Engineer: We have a nanobody against a YabP/YqfC family sporulation protein from Oscillospiraceae.

Target: MKRKIKQKIKETLAFPAEVIMDSPKIVLEANYNVWIENYIGIIEYSDKEVKVNTADFIVKITGESLLMDFVTNEDLSISGKITSVVYE

Starting design: EVQLVESGGGLVQPGGSLRLSCAASGYISSFNLVGWYRQAPGKGREFVAAIINEDQLFYADSVKGRFTISRDNSKNTVYLQMNSLRAEDTAVYYCAALARGSSQGQYWGQGTQVTVSS

Structure prediction before any mutation:
Amino acid sequence: MKRKIKQKIKETLAFPAEVIMDSPKIVLEANYNVWIENYIGIIEYSDKEVKVNTADFIVKITGESLLMDFVTNEDLSISGKITSVVYE
Amino acid sequence: EVQLVESGGGLVQPGGSLRLSCAASGYISSFNLVGWYRQAPGKGREFVAAIINEDQLFYADSVKGRFTISRDNSKNTVYLQMNSLRAEDTAVYYCAALARGSSQGQYWGQGTQVTVSS
């Protein structure tokens, strides 16, 4: 849905549709929370590793005691002791 | 409010099986995550299995191939089938759910004891 809306706006502005993609927004709060907007799906979920698919890359979150705080169709939030966030 | 009630725990020998049930007072389909966590004496709570966004299944590495999470929307119930049980599976098992939307609310059951012993 978000891609279609941005693609429609880009077509109105005469930009090629394929250069307008919904990129994820990723917000880190220190080492204890990651919020991701515009995700496609969840590839892996555990208390040590969460992998989230997006239009641009996979976000791999590694840590201890990882827990999903919320998950909607558009965003999700992971809390815990985060040791790395890697884009793959 | 939503209430979650676990059942099906008990004493079982190593290699045995148990099926846990989690009955919900609200529609189970209204949650974006339903799952199972466990806590052994003197340890922190650890993830076991979850169903996320209705049909994506996830398991902790320690239980993959032995445990199966499922749900039956007509019975408003989430199940955990536990096979090939080991002593390290001994714990209190908790059902958990996250409501739809970004507002708060993890809901937790009171837990059911699973003991794997000779």
């Amino acid at each position: 849905m978000k891609r279609k809306i941005k693609q429609k706006i880009k077509e109105t502005l005469a930009f090629p549709a394929e250069v307008i993609m919904d990129s994820p927004k990723i917000v880190l709060e220190a080492n204890y929370n990651v919020w991701i907007e515009n995700y496609i799906g969840i590839i892996e979920y555990s208390d040590k590793e969460v992998k989230v698919n997006t239009a641009d890359f996979i976000v791999k979150i590694t840590g201890e005691s990882l827990l999903m705080d919320f998950v909607t169709n558009e965003d999700l939030s992971i809390s815990g002791k985060i040791t790395s966030v890697v884009y793959e | 409010e939503v209430q979650l009630v676990e059942s099906g725990g008990g004493l079982v020998q190593p290699g045995g099986s148990l099926r846990l049930s989690c009955a919900a007072s609200g529609y189970i389909s209204s949650f974006n995550l339903v799952g199972w966590y466990r806590q052994a004496p003197g340890k922190g709570r650890e993830f076991v299995a979850a169903i996320i966004n209705e049909d994506q299944l996830f398991y902790a590495d320690s239980v993959k191939g032995r445990f199966t999470i499922s749900r039956d929307n007509s019975k408003n119930t989430v199940y955990l089938q536990m096979n090939s049980l080991r002593a390290e599976d001994t714990a209190v098992y908790y059902c958990a759910a996250l409501a739809r939307g970004s507002s708060q609310g993890q809901y937790w059951g009171q837990g059911t004891q699973v003991t794997v012993s000779s």

Numbering is sequential along each chain, without an antibody scheme. How does the binder sit?

Analyst: All structures and binding effects here are computed, and none has been tested experimentally. Binder Leu33, Phe47, Ala50, Ile52 and Phe58 surround target Tyr45, to which framework Tyr37 hydrogen-bonds. Binder Asn32, Gln56 and Gln106 hydrogen-bond to the target backbone at Val71, Ile42 and Met68, respectively.

Engineer: Say we introduce Ile52Thr and Phe58Asp in CDR2. Both old residues touch target Ile42 and Tyr45. Gain, loss, or no real change?

Analyst: A large predicted loss, with no reliable placement. Polar replacements probably suit this hydrophobic patch poorly, though their effects can't be separated.

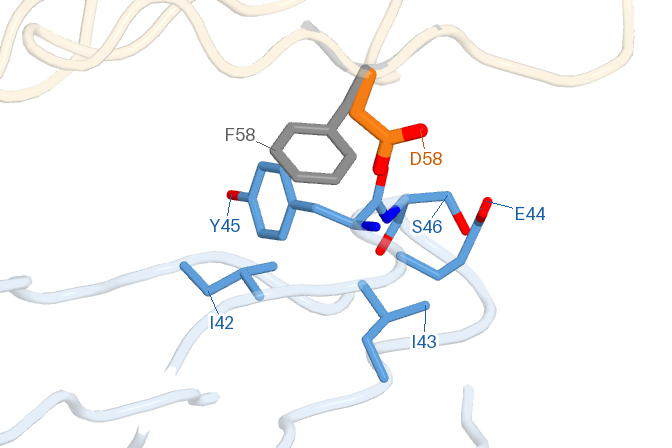
Phe58Asp overlaid on the earlier pose by target Ile42 and Tyr45, with the old side chain gray, the new orange and the target blue. Here and below, any dashes link polar atoms that lie close in one sampled model; some don't hold up in repeat predictions, and the text doesn't count them.

Engineer: CDR1's Asn32 bonds to target Val71, and CDR3's Gly101 grazes target Phe70 and Thr72. Is Asn32Lys with Gly101Lys an improvement?

Analyst: No, a predicted step backward, and the pose is uncertain. Long, charged lysines may fit poorly here.

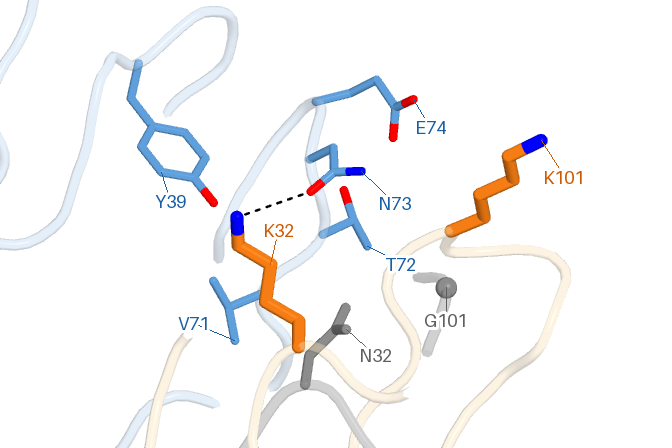
Asn32Lys and Gly101Lys near target Val71 and Thr72.

Engineer: CDR3's Leu98 rests on target Met68 and Asp69. Does Leu98Phe strengthen binding?

Analyst: No, predicted binding is about level. The ring meets target Leu67 and Met68, while binder Gln106 loses its hydrogen bond. Another large nonpolar residue seems tolerated, but leucine stays.

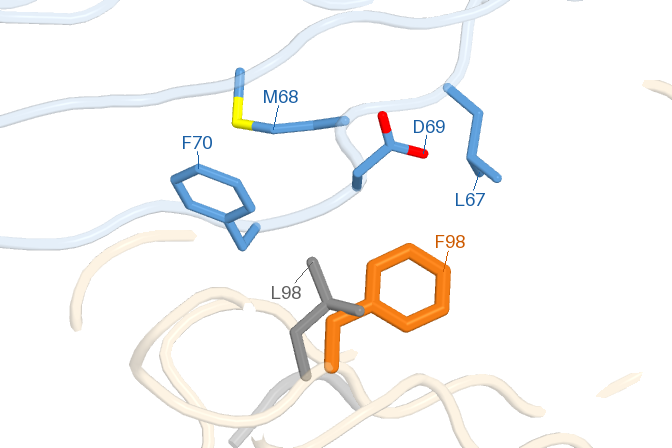
Leu98Phe by target Leu67 and Met68.

Engineer: Suppose we make Arg100Tyr, where CDR3's arginine has no steady target contact. Gain, loss, or neither?

Analyst: A predicted gain, giving a new working design. The tyrosine has no steady partner either, and binder Gln106's hydrogen bond disappears, so contacts don't explain it.

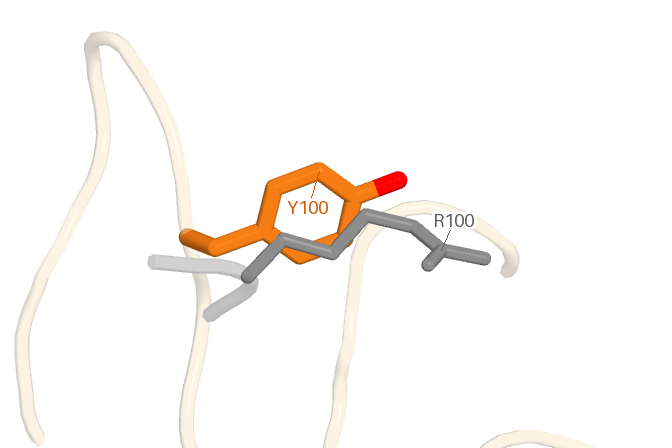
Arg100Tyr, with no target residue close enough to draw.

Engineer: Ile52 now touches target Ile42, Tyr45 and Val71, and Phe58 covers target Ile42, Glu44 and Tyr45. Is Ile52Gly with Phe58Pro an improvement?

Analyst: No, a long step backward in prediction, with no dependable pose. Both remove nonpolar bulk, and proline may distort the binder's strand.

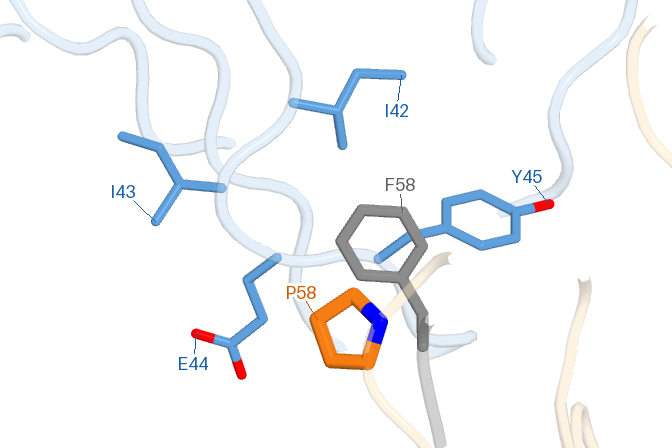
Phe58Pro overlaid on the earlier pose by target Ile42 and Tyr45.

Engineer: CDR3's Ser103 has no lasting target contact. Does Ser103Arg strengthen binding?

Analyst: No, predicted binding roughly matches the working design's. The arginine finds no partner either and isn't kept.

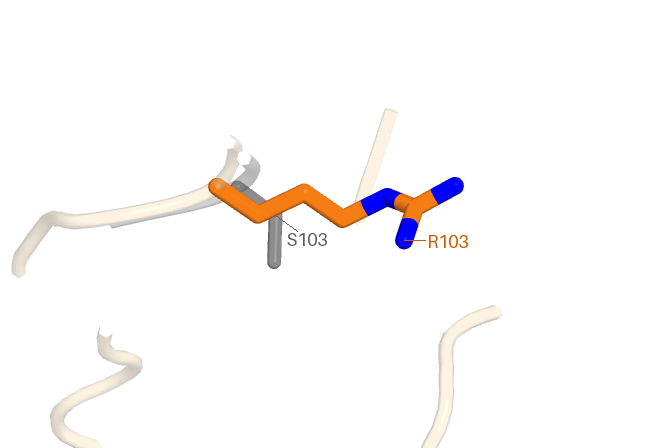
Ser103Arg, with no target residue within drawing range.

Engineer: Say we combine Asn32Gly, Phe58His and Gln104Ser. Asn32 holds target Val71, Phe58 covers target Ile42 and Tyr45, and CDR3's Gln104 lacks steady contacts. Gain or loss?

Analyst: A large predicted loss, without a trustworthy pose. Glycine can't make asparagine's side-chain bond, but this round singles out no edit.

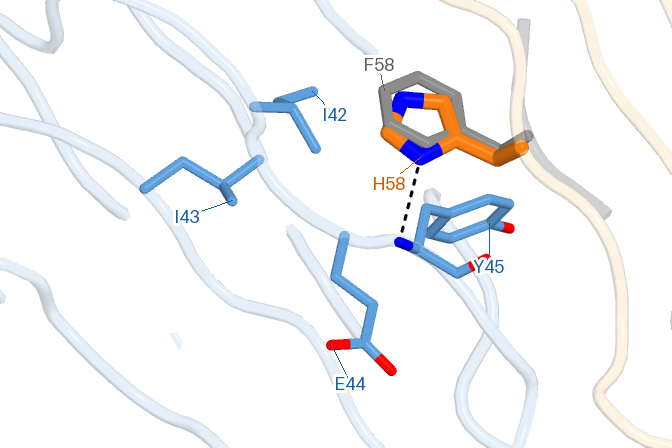
Phe58His in the combined variant, by target Ile42 and Tyr45.

Engineer: Is Phe58His alone, over those same target residues, an improvement?

Analyst: No, it's predicted far worse, again with uncertain placement. It could account for the previous loss by itself. Histidine's smaller, polar ring probably covers the patch poorly.

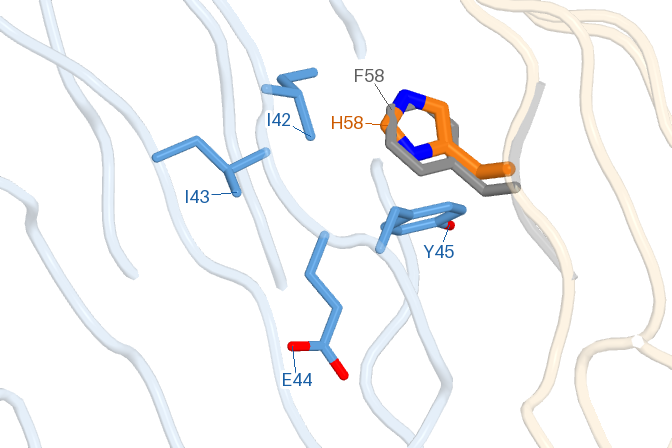
Phe58His alone by target Ile42, Glu44 and Tyr45.

Engineer: Does Phe58Tyr, adding a hydroxyl to the ring on that patch, strengthen binding?

Analyst: No, predicted binding weakens sharply. Tyrosine keeps the contacts and hydrogen-bonds to target Ile42's backbone, but binder Phe47 loses a backbone bond to target Asp47. Accommodating the hydroxyl may shift the binder, so an added bond needn't help.

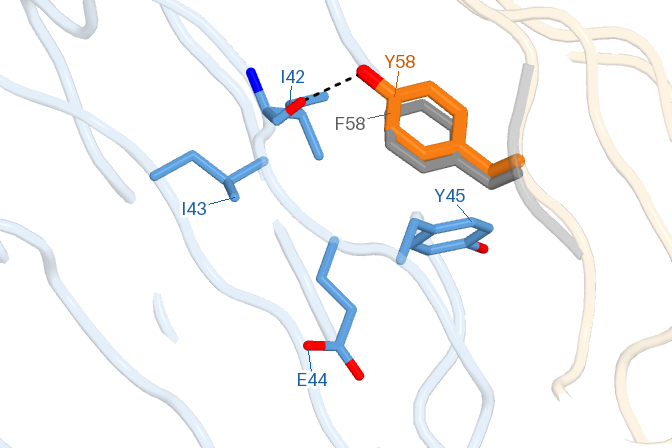
Phe58Tyr by target Ile42, Glu44 and Tyr45.

Engineer: Suppose we make Asn32His and Leu33Ile in CDR1. Asn32 bonds to target Val71, and Leu33 lies against target Tyr45 and Met68. Which way does binding go?

Analyst: Toward a large predicted loss, with no convincing pose. Both change shape at the interface, so either could spoil the fit.

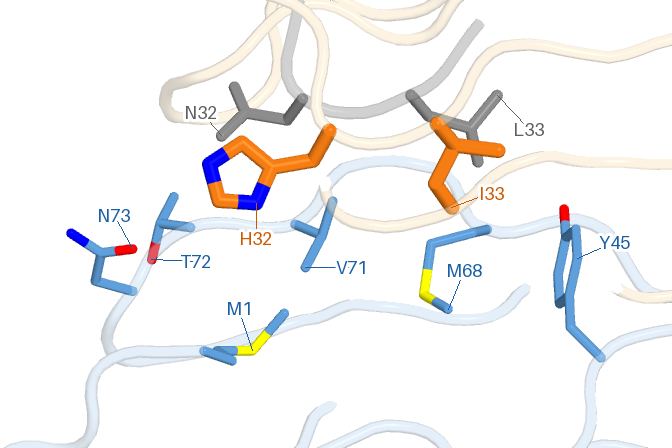
Asn32His and Leu33Ile near target Tyr45, Met68 and Val71.

Engineer: CDR2's Gln56 bonds to target Ile42, Leu98 meets target Met68 through Phe70, and CDR3's Gln106 skims target Leu67 through Asp69. Is Gln56Val with Leu98Phe and Gln106Glu an improvement?

Analyst: No, it's predicted far worse, and placement is doubtful. Leu98Phe was tolerated earlier, so suspicion leans toward the lost bonding group at 56 or the negative charge near target Asp69.

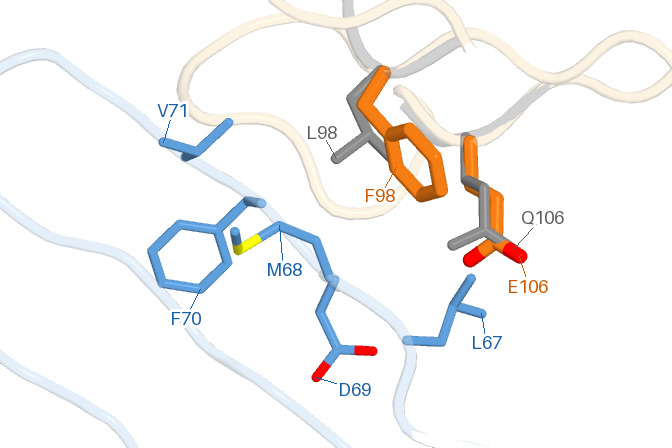
Leu98Phe and Gln106Glu overlaid on the earlier pose by target Met68 and Asp69.

Engineer: Ser103 lacks steady contacts, and Gln106 only brushes target Leu67 through Asp69. Does Ser103Arg with Gln106Pro strengthen binding?

Analyst: Yes, stronger binding is predicted, and this becomes the working design. Pro106 rests on target Leu67, while Arg103 meets target Phe70 and Thr72 and forms a salt bridge with Asp75. Binder Tyr100 hydrogen-bonds to target Asn73. Since Ser103Arg alone made no real difference, proline may shape the loop so that arginine can reach.

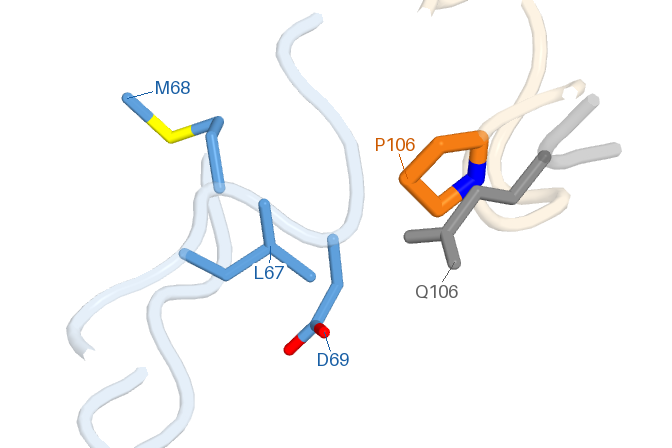
Gln106Pro by target Leu67, Met68 and Asp69.

Engineer: Say we introduce Asn32Ile, Leu33Asp and Phe58Tyr. Asn32 bonds to target Val71, while Leu33 and Phe58 flank target Tyr45. Gain, loss, or neither?

Analyst: A large predicted loss, with the pose unresolved. Phe58Tyr already fared badly alone, and aspartate at Leu33's nonpolar site probably adds a burden.

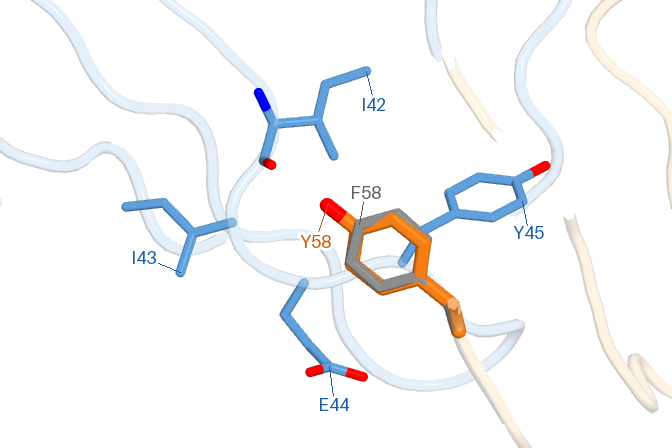
Phe58Tyr overlaid on the earlier pose by target Ile42 and Tyr45.

Engineer: Phe58 currently spans target Ile42 through Tyr45. Is Phe58Met an improvement?

Analyst: No, a big predicted step backward. Methionine retains only target Glu44. Binder Asn32's hydrogen bond and Ala50's contact with target Tyr45 vanish, although Arg103 gains a salt bridge to target Glu74. The site seems to need a flat ring as well as hydrophobicity.

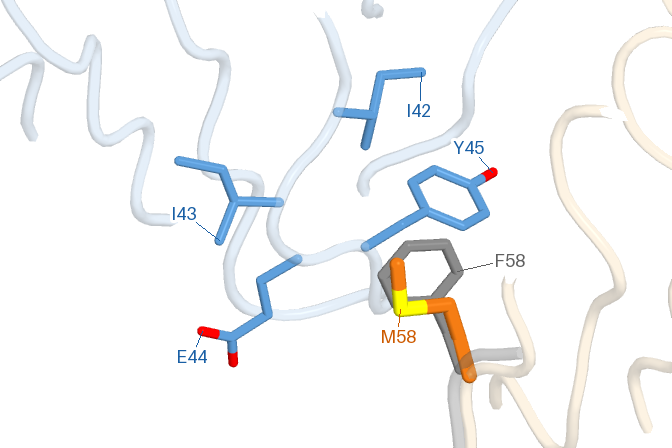
Phe58Met by target Ile42, Glu44 and Tyr45.

Engineer: Ile52 leans on target Ile42 and Tyr45. Does Ile52Val strengthen binding?

Analyst: No, predicted binding weakens. Valine, one carbon shorter, just grazes target Ile42, probably leaving a gap that nothing here makes up for.

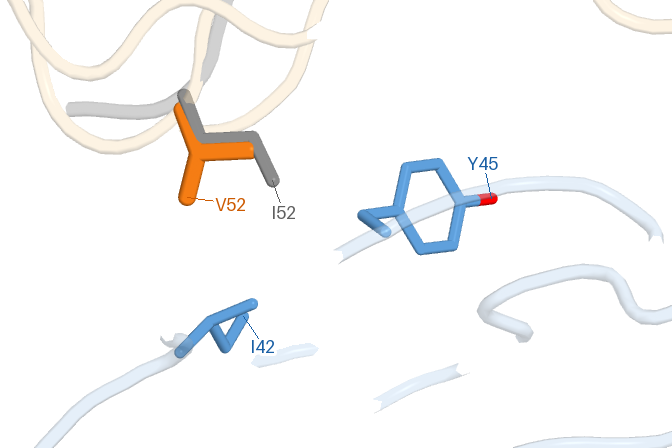
Ile52Val by target Ile42 and Tyr45.

Engineer: Suppose we make Gln56Asn, Leu98Gln and Gly101Ala. Gln56 bonds to target Ile42, Leu98 meets target Met68 through Phe70, and Gly101 brushes target Thr72. Gain or loss?

Analyst: A large predicted loss, with no credible placement. Shorter reach at 56 or polarity at 98 could contribute, but neither is isolated.

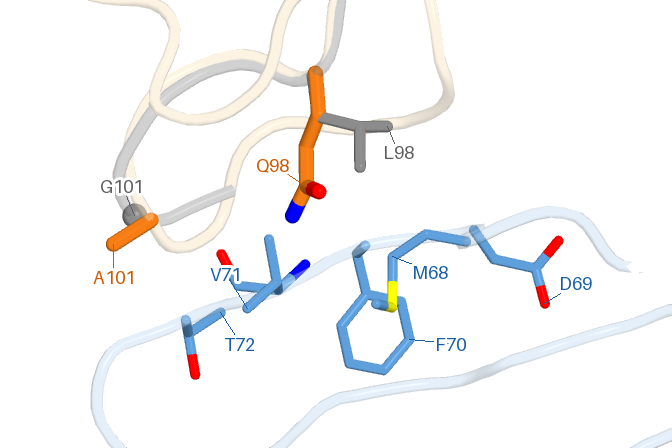
Leu98Gln and Gly101Ala overlaid on the earlier pose by target Met68 through Thr72.

Engineer: CDR2's Tyr59 has no steady contact, Arg103 pairs with target Asp75, and Pro106 touches target Leu67. Is Tyr59Glu with Arg103Gly and Pro106Ala an improvement?

Analyst: No, it's predicted far worse. None of the replacements holds a contact, and binder Tyr100 loses its bond, though Asn53 gains one to target Tyr39. Losing CDR3's grip is the likely cause, but Tyr59Glu may contribute.

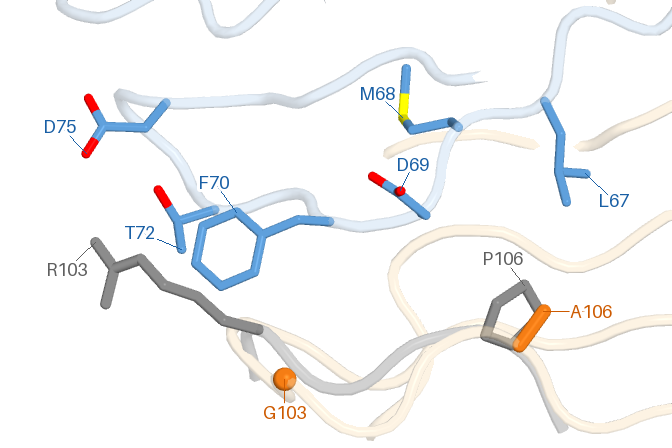
Arg103Gly and Pro106Ala near target Leu67, Phe70 and Asp75.

Engineer: Ile52 touches target Ile42 and Tyr45, neighboring Asn53 lacks steady contacts, and CDR3's Ser102 skims target Phe70 and Thr72. Does Ile52Val with Asn53Leu and Ser102Asp strengthen binding?

Analyst: Yes, predicted binding strengthens, and the working design takes these edits. Val52 and Leu53 meet target Val71, Leu53 also reaches Thr72, and Asp102 makes only glancing contact. Binder Gly105 gains a backbone bond to target Asp69, while Gln56 and Tyr100 lose their hydrogen bonds. Ile52Val alone fared worse, so its companions presumably compensate, perhaps through Leu53's nonpolar contact.

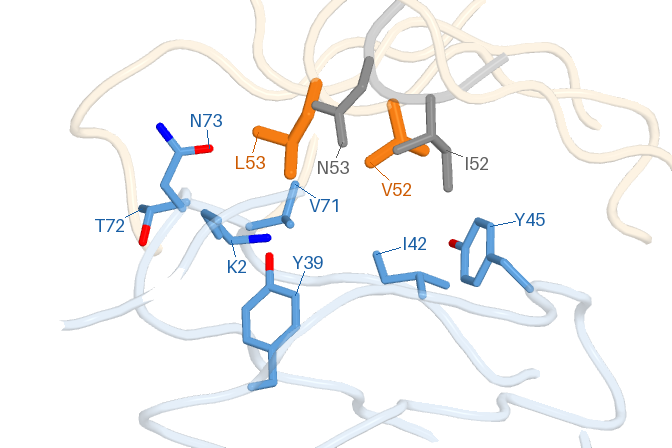
Ile52Val and Asn53Leu near target Ile42, Val71 and Thr72.

Engineer: Say we make Leu98Thr, where leucine lies across target Met68, Asp69 and Phe70. Gain, loss, or no real change?

Analyst: A predicted loss. Threonine keeps only target Phe70, Gly105's backbone bond goes, and binder Leu33 trades target Tyr45 for Val71. A small polar residue probably underfills this site.

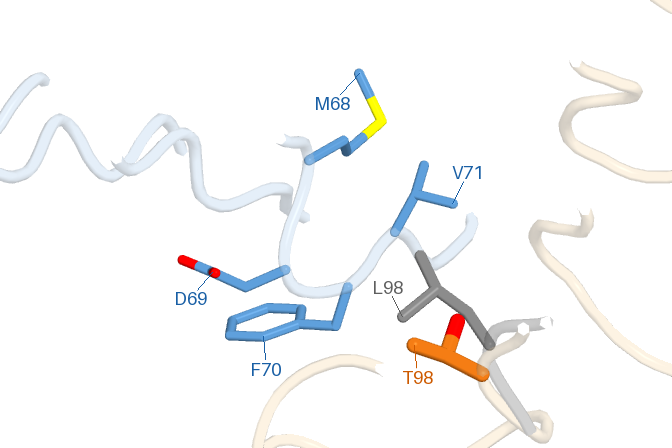
Leu98Thr by target Met68, Asp69 and Phe70.

Engineer: Which design comes out best?

Analyst: The one carrying Ile52Val, Asn53Leu, Arg100Tyr, Ser102Asp, Ser103Arg and Gln106Pro. It is predicted to bind far better than the start, with a confidently modelled interface.

Final design: EVQLVESGGGLVQPGGSLRLSCAASGYISSFNLVGWYRQAPGKGREFVAAIVLEDQLFYADSVKGRFTISRDNSKNTVYLQMNSLRAEDTAVYYCAALAYGDRQGPYWGQGTQVTVSS

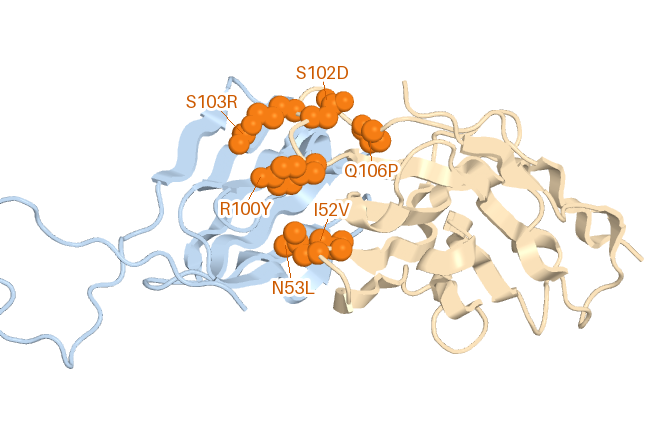
The final complex, target pale blue and binder pale orange, with changed side chains as orange spheres.

Engineer: What does this target want from a binder?

Analyst: The predictions favor nonpolar cover around target Ile42 and Tyr45, above all from binder Phe58, where histidine, tyrosine and methionine each lose heavily. They favor keeping binder Leu33, Tyr37, Phe47 and Ala50 around target Tyr45, and Asn32 bonded to target Val71, though these positions are never changed alone.

Along target Leu67 through Thr72, they favor a large hydrophobic residue at binder 98, Pro106 together with an Arg103 that reaches target Asp75, and nonpolar residues at 52 and 53 against target Val71. Tyr100 is favored for reasons the contacts leave open. They disfavor shrinking 52 on its own, putting polar residues at 58 or 98, and stripping CDR3 of its arginine and proline.